The binder, an antibody Fv, covers a largely helical surface on a GntR-family transcriptional regulator from Halalkalibacterium halodurans. One part of that surface is the charged end of a helix and the loop that follows it. The other is the exposed face of a later helix, where glutamines and glutamates surround a few small or nonpolar side chains.

Target sequence: MTDTFHSSEPIYLQLAERVKRQIVRGELRLGEKLPSVRDMGIEANVNPNTVQRTYRELEGLKIVESKRGQGTFVTEDEQVLQAIREQMKETEISHFVQGMREMGYSDNEIQAGLESYLTEKGASEQ

Starting design: VH: EVQLQQSGAELVRAGSSVKMSCKASGYTFTVAFMNWVKQRPGQGLEWIGYIFPGISLTKYNEKFKGKTTLTVDKSSSTAYMQLRSLTSEDSAVYFCARSSFNILGQAMDYWGQGTTLTVSS VL: DISMTQGTSSLSARLGDRVTISCRASQDIREYVNWYQQKPDGTVSLLIYYADNLHSGVPSRFSGSGSGTDYSLTISTLEQEDIATYFCQQSRSTHYTFGGGTKLEIK

Predicted complex (target, then binder):
Amino acid sequence: MTDTFHSSEPIYLQLAERVKRQIVRGELRLGEKLPSVRDMGIEANVNPNTVQRTYRELEGLKIVESKRGQGTFVTEDEQVLQAIREQMKETEISHFVQGMREMGYSDNEIQAGLESYLTEKGASEQ
Amino acid sequence: EVQLQQSGAELVRAGSSVKMSCKASGYTFTVAFMNWVKQRPGQGLEWIGYIFPGISLTKYNEKFKGKTTLTVDKSSSTAYMQLRSLTSEDSAVYFCARSSFNILGQAMDYWGQGTTLTVSS
Amino acid sequence: DISMTQGTSSLSARLGDRVTISCRASQDIREYVNWYQQKPDGTVSLLIYYADNLHSGVPSRFSGSGSGTDYSLTISTLEQEDIATYFCQQSRSTHYTFGGGTKLEIK
């Protein structure tokens, strides 16, 4: 973790969100062991108590599970990960569409613009 | 404001099927679970199952597998529960209730008003 | 399946009393317990989630506590509108289960 933390939000919540995104995009796989509290604290430059709070937050959300004497692991429930991926996708789409509507674009204009961007930018980057 | 509006009371014959609805508003329907809960008269609450509308992911209490089918219509933000092969044991109030990954403990934070089902012989 | 036991099915108390409703799980549920209120008209609402978090709009006289297998809901100062049946529910397992309920009456 090389990114800095914002002062307006508790560090353990920010770290929890970063770990959640790592899980959703496949950097941490189903059933994979998370870094130890110590190792994560070193990597993210936060104290161990902050990491413990982070892992408890993720466990409360059912994204990870703690196994006594073995550490903390990404959930083995593929359905949970599928649902989280869908939730995050819909959240990003909703945020994007809301922003475009607030600028006065119609739904047809939004759809056309996105389709053009994906087609044109994808082709130029090949 | 989150609201869950359930369909009206049903009186049906034993052996038949019934389909009841739960219309959601005030939130993005596809990103939260819709749970169904049974309450027989004078008794407690029993979880039936849930559906995650975004990908139609379902989970059922084993007791209700074979009895129930959970579906959604995303375009109308409506969840459905079908009960088949009805018996007097199916006479109850049925609730829909929302839960999500955004709430610790996956609590059912908003509930519908309930649909009363009466099964006659 | 994880069973949830509310040892008291009915409870009477006076206005202003401190009331505690208990819930016991058949195994360690690691604070994955939620509490619901069902009013006499049948309306169900969430009070407490994840053992001790107060749901938005719930009066501060409600609180939750506990760990392991033993959990409780407390009403610090009983009010008339608190006449209801109270249910605990575990979410440690995806097969959610509820306690049998505690009906609270004012004497």

All structures and outcomes described here are model predictions, and none comes from an experiment. Binder residues are marked HC (heavy chain) or LC (light chain), unmarked residues belong to the target, and numbering runs sequentially along each chain.

At the start, HC CDR-H1 and CDR-H2 lie along the helix running from Gln79 to Glu90. CDR-H3 reaches from that helix across to Gly60, Leu61 and Lys62, while the LC meets Arg56, Glu59, Gly60 and Lys62. This is the first working design, and each variant is built from the working design and compared with it.

Variant 1, LC Tyr50→Asn, is predicted to bind worse. The tyrosine, in CDR-L2, rests against Gly60, whose lack of a side chain leaves the backbone open to a flat ring. A short polar amide probably cannot cover that patch, although the variant has no reliable pose in which to check this. The tyrosine stays.

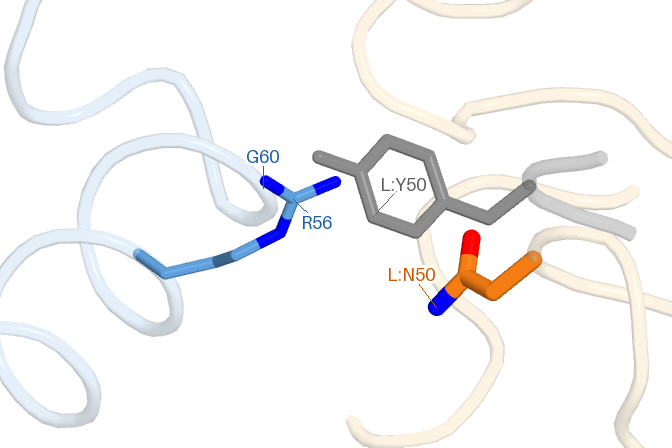
LC Tyr50→Asn near target Arg56 and Gly60, with the old side chain in gray, the new one in orange and target residues in blue. Only one of the repeated predictions is pictured each time, with dashes for its possible hydrogen bonds; only those that persist from model to model count as bonds in the text.

Variant 2, LC Tyr50→Leu, also ranks lower and is set aside. Again the model cannot place the binder with confidence. Leucine is nonpolar but branched and shorter than tyrosine, so the results together suggest that hydrophobicity alone does not replace the ring's shape and reach over Gly60.

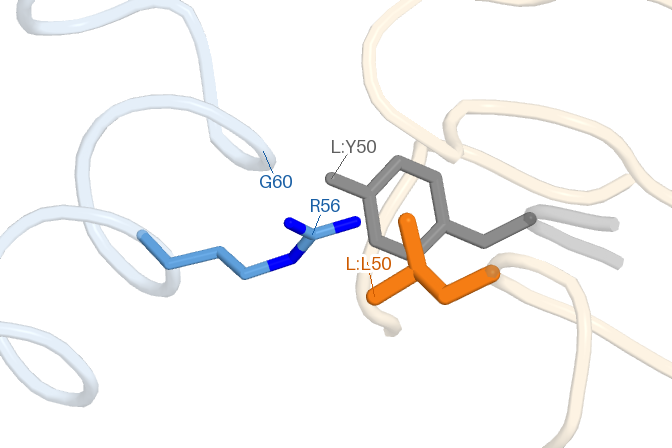
LC Tyr50→Leu beside target Arg56 and Gly60.

Variant 3 combines HC Leu57→Tyr, HC Gly105→Leu and LC Arg30→Ser, and is strongly disfavored by the calculation. In the working design, HC Leu57 sits against Gln79, HC Gly105 forms a backbone-to-backbone hydrogen bond with Gly60, and LC Arg30 makes a salt bridge with Glu59. The edits add bulk at the HC sites and remove the LC charge. With no dependable pose, the damage cannot be assigned to any one edit, and none is kept.

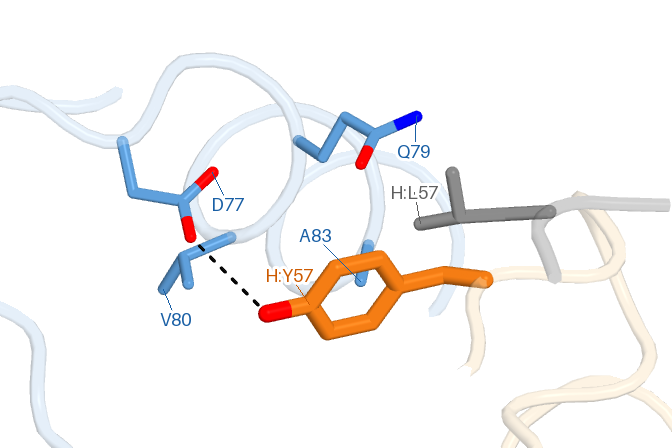
HC Leu57→Tyr with target Asp77, Gln79, Val80 and Ala83.

Variant 4, with HC Gly54→Asn, HC Gly105→Met and LC Ser91→His, is predicted to bind far worse. HC Gly54 has no lasting target contact, whereas LC Ser91 hydrogen-bonds to Lys62 through its backbone. The variant yields no trustworthy pose and is dropped. It shares with variant 3 the loss of HC Gly105, which suggests that a side chain there obstructs the close backbone approach to Gly60.

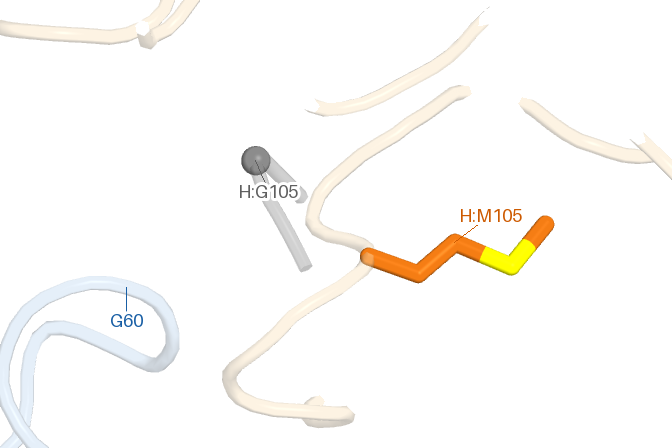
HC Gly105→Met at target Gly60, with the variant laid onto the earlier design's pose.

Variant 5 brings together HC Phe101→Pro, HC Gln106→Trp and LC Thr94→Asn, and outperforms the working design in silico. HC Phe101 covers Val80, Ala83 and Ile84, while the smaller proline lies against Gln87. The tryptophan keeps the glutamine's contact with Lys62, extends to Val80 and hydrogen-bonds to the Leu61 backbone. An indole suits such a site because it offers both a broad nonpolar face and an NH donor. LC Asn94 forms hydrogen bonds to Lys62 and Asp77, where the threonine has no steady contact.

Elsewhere, HC Phe33 gains contact with Ala83, while hydrogen bonds are lost from HC Asn102 to Gln87, LC Tyr32 to Gly60 and LC Arg92 to Lys62. The edits share the credit, and all three enter the working design.

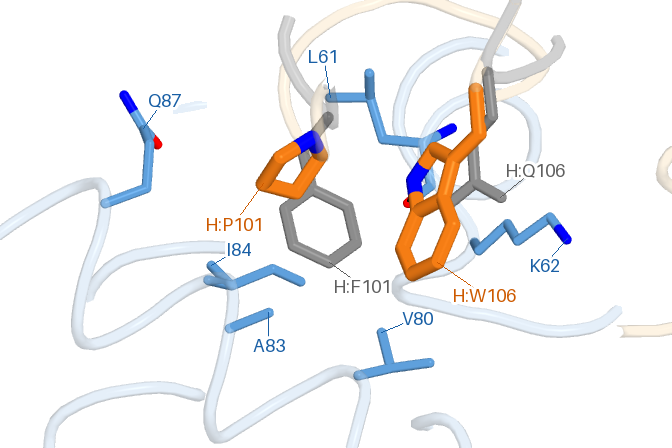
HC Phe101→Pro and HC Gln106→Trp among target Leu61, Lys62, Val80, Ala83, Ile84 and Gln87.

Variant 6, HC Phe52→Tyr, is predicted to impair binding. This CDR-H2 ring lies on Ala83 and Glu86 in both versions, and the tyrosine even adds a hydrogen bond to the Ala83 backbone, so the contacts do not explain the result. Possibly the bond fails to repay the cost of taking a hydroxyl out of water. Phenylalanine is retained.

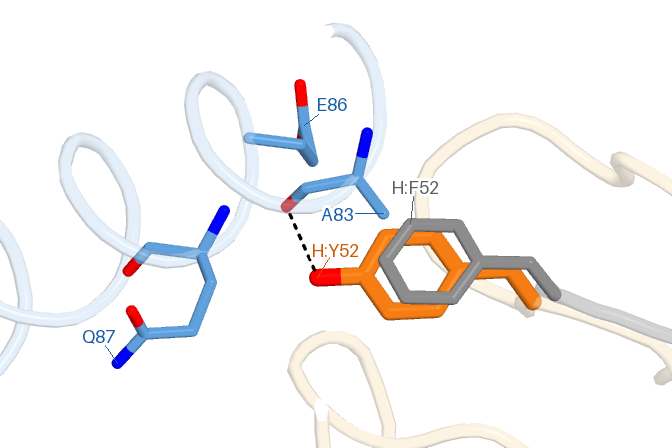
HC Phe52→Tyr against target Ala83, Glu86 and Gln87.

Variant 7 pairs HC Leu104→Lys with LC Ser93→Thr and ranks about level with the working design. The lysine preserves the leucine's packing on Glu57, Gly60 and Leu61, presumably through its aliphatic stem, and adds a salt bridge to Glu57. LC residue 93 only grazes Lys62 either way. Nearby, HC Asn102 regains its bond to Gln87, but HC Pro101 loses touch with that residue. The new charge pair comes with no net predicted gain, and neither edit is adopted.

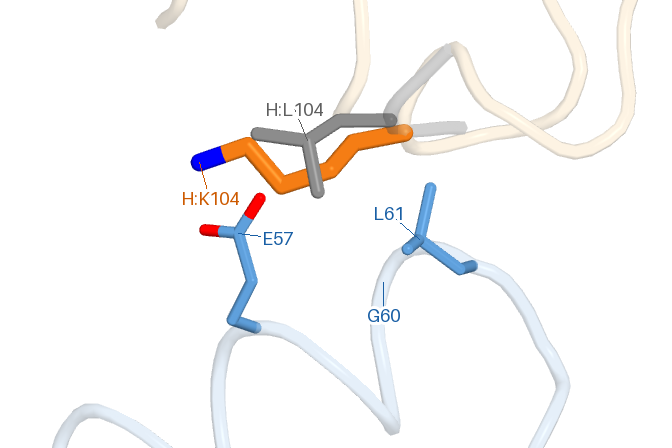
HC Leu104→Lys next to target Glu57, Gly60 and Leu61.

Variant 8, LC Ser93→Trp, leaves predicted binding essentially unchanged. Even this large side chain only brushes Lys62, suggesting that this CDR-L3 position has little target surface within reach. New contacts from HC Tyr50 to Gln79 and HC Leu57 to Gln82 bring no evident benefit, and the serine remains.

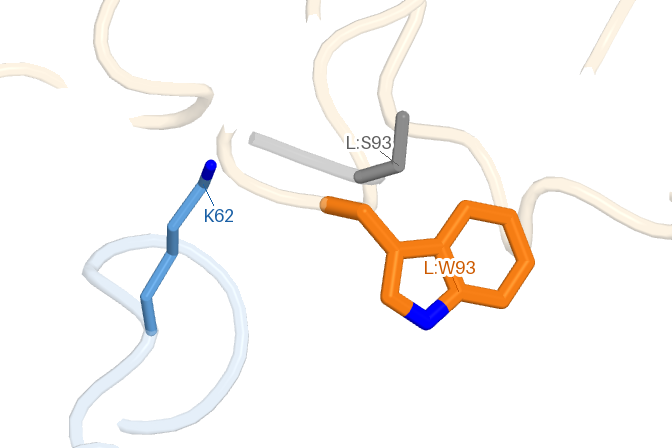
LC Ser93→Trp near target Lys62.

Variant 9, carrying HC Lys59→Tyr, HC Pro101→Tyr and HC Gly105→Thr, ranks far lower. Beforehand, HC Lys59 scarcely reaches Gln79, HC Pro101 rests on Gln87 and HC Gly105 bonds to Gly60. Afterwards the pose is too uncertain to read. Crowding at HC position 105 is again plausible, though a tyrosine in place of the proline could also disturb CDR-H3. The variant is discarded.

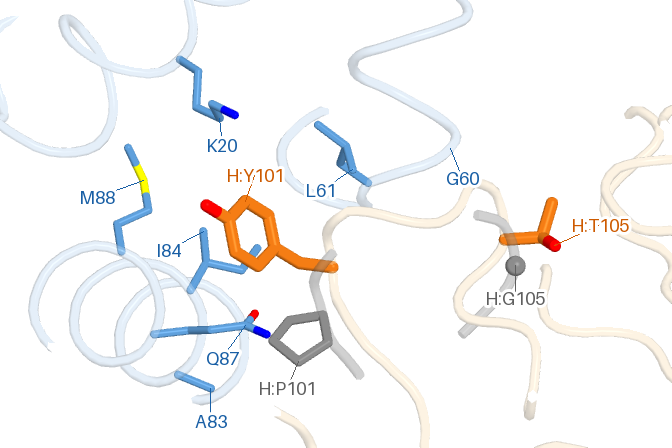
HC Pro101→Tyr and HC Gly105→Thr with target Lys20, Gly60, Leu61, Ala83, Ile84, Gln87 and Met88.

In variant 10, HC Leu104→Pro, HC Gly105→Leu and LC Tyr96→Ser together underperform by a wide margin in silico. The proline gives up the leucine's packing and keeps only a faint contact with Glu57. HC Leu105 hardly meets Gly60, and the backbone hydrogen bond is gone. LC Ser96 loses the tyrosine's marginal contact with Lys62.

The disruption spreads: LC Tyr50 leaves Gly60, LC Tyr32 loses its bond to Glu59 and its packing on Lys62, and LC Arg30 comes close to the like charge of Arg56. This fits a CDR-H3 tip that no longer seats properly, and the working design stands.

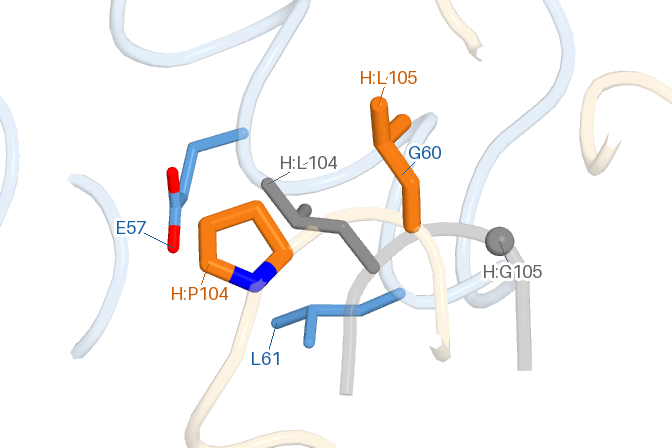
HC Leu104→Pro and HC Gly105→Leu facing target Glu57, Gly60 and Leu61.

Variant 11, HC Leu57→Ile with LC Glu31→Asp, is predicted to improve binding. Isoleucine lies against Gln79 just as leucine does. LC Glu31, although paired with Arg56 in the starting design, has no steady contact in the working design, and the aspartate restores that salt bridge. Its shorter, less flexible side chain may hold the charge in a better position. HC Thr28 also gains packing and a hydrogen bond at Glu90, and HC Pro101 reaches Ala83. Neither edit is tested alone, and both are carried forward.

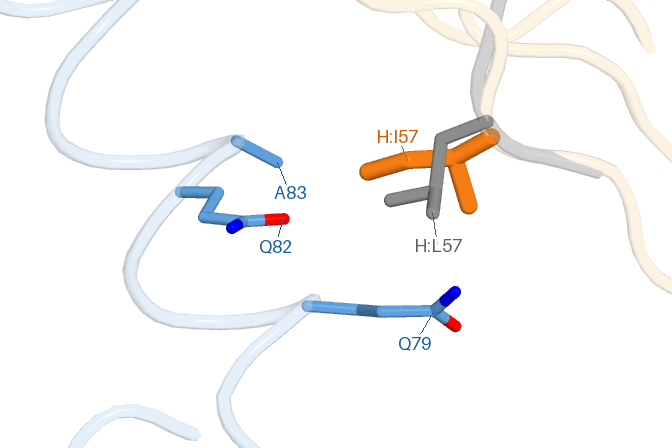
HC Leu57→Ile beside target Gln79, Gln82 and Ala83.

Variant 12 makes LC Asp31→Ser and LC Tyr50→Asn, and is disfavored by the calculation. The serine loses the salt bridge to Arg56, and the asparagine loses the ring's packing on Arg56 and Gly60. The HC contacts shift too, growing at Ala83 and Gln87 while HC Thr28 lets go of Glu90. LC Tyr50→Asn already ranks lower alone in variant 1, so the separate cost of losing the aspartate is unclear. Both edits are rejected.

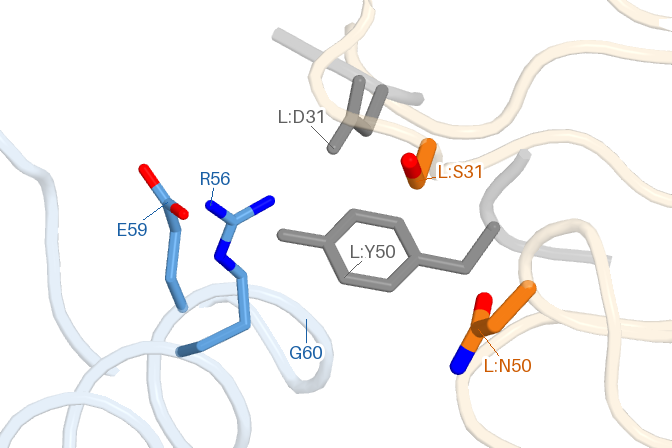
LC Tyr50→Asn and LC Asp31→Ser near target Arg56, Glu59 and Gly60.

With HC Ile55→Lys, HC Pro101→Ile and LC Tyr32→Phe, variant 13 is predicted to bind about as well as the working design. The lysine keeps contact with Gln82 but loses Glu86, forming no salt bridge despite the opposite charges. HC Ile101 holds Ala83 and Ile84 but not Gln87, which HC Asn102 now hydrogen-bonds. LC Phe32 lies on Gly60 and Lys62, without the tyrosine's packing and backbone bond at Glu59. Gains and losses may cancel, and the set is not taken up.

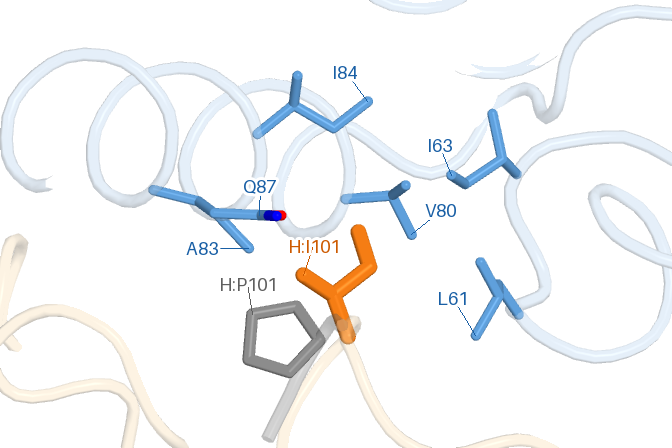
HC Pro101→Ile among target Leu61, Ile63, Val80, Ala83, Ile84 and Gln87.

Variant 14, LC Tyr32→Phe alone, ranks higher and becomes the working design. The hydrogen bond to the Glu59 backbone disappears, but the ring keeps its packing on Glu59 and Lys62 and extends it to Gly60. HC Trp106 also gains packing on Leu61. Without the hydroxyl, the ring may settle more closely on the target. The level result of variant 13 suggests that its HC edits offset this benefit.

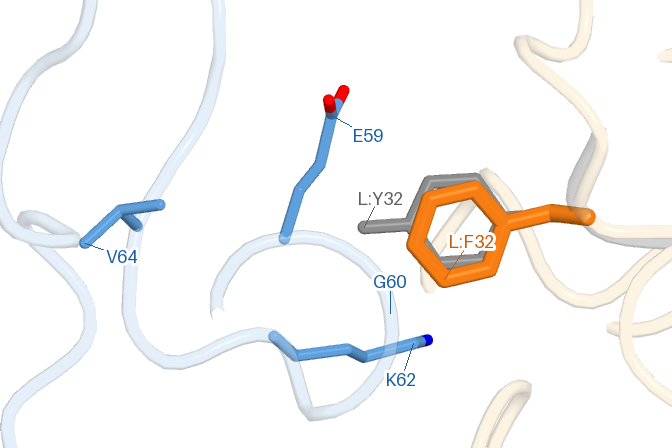
LC Tyr32→Phe over target Glu59, Gly60, Lys62 and Val64.

Variant 14 is the best design overall, with a confidently modelled interface and far better predicted binding than the start. It carries HC Leu57→Ile, HC Phe101→Pro, HC Gln106→Trp, LC Glu31→Asp, LC Tyr32→Phe and LC Thr94→Asn, although LC Asn94 is not among its final contacts.

Final design: VH: EVQLQQSGAELVRAGSSVKMSCKASGYTFTVAFMNWVKQRPGQGLEWIGYIFPGISITKYNEKFKGKTTLTVDKSSSTAYMQLRSLTSEDSAVYFCARSSPNILGWAMDYWGQGTTLTVSS VL: DISMTQGTSSLSARLGDRVTISCRASQDIRDFVNWYQQKPDGTVSLLIYYADNLHSGVPSRFSGSGSGTDYSLTISTLEQEDIATYFCQQSRSNHYTFGGGTKLEIK

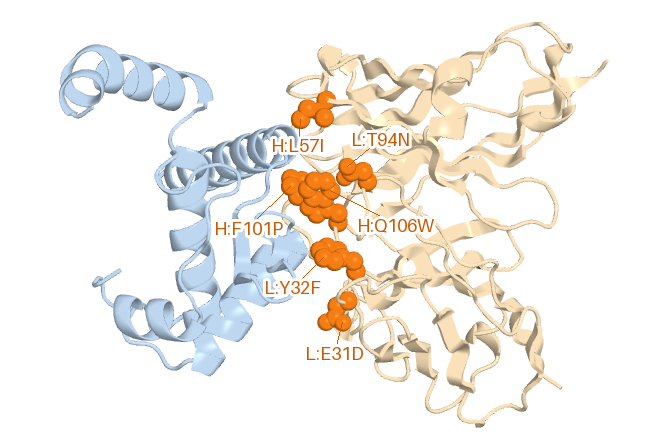
The whole final complex, with the target in pale blue, the binder in pale orange and side chains that differ from the start as orange spheres.

For this target, the predictions favor close cover of Gly60 and its neighbors: tyrosine at LC 50, phenylalanine at LC 32, and glycine at HC 105 for the backbone hydrogen bond. Beside them, the best design uses leucine or a similarly long side chain at HC 104, where lysine appears tolerated, and tryptophan at HC 106 across Leu61, Lys62 and Val80. Complementary charges flank this patch, with LC Asp31 and LC Asp52 meeting Arg56, and LC Arg30 and LC Arg92 meeting Glu59. The Gln79 to Glu90 helix takes mostly nonpolar packing from HC Val31, HC Phe33, HC Phe52, HC Ile55, HC Ile57 and HC Pro101. Of these preferences, only LC Tyr50, LC Phe32 and HC Phe52 rest on single edits.

The predictions argue against smaller, nonaromatic residues at LC 50 and against any side chain at HC 105, where every replacement tried accompanies a large drop, though always alongside other edits. Extra bulk at LC 93 gains nothing. At HC 52 and LC 32, the plain phenyl ring is favored even though tyrosine offers a hydrogen bond.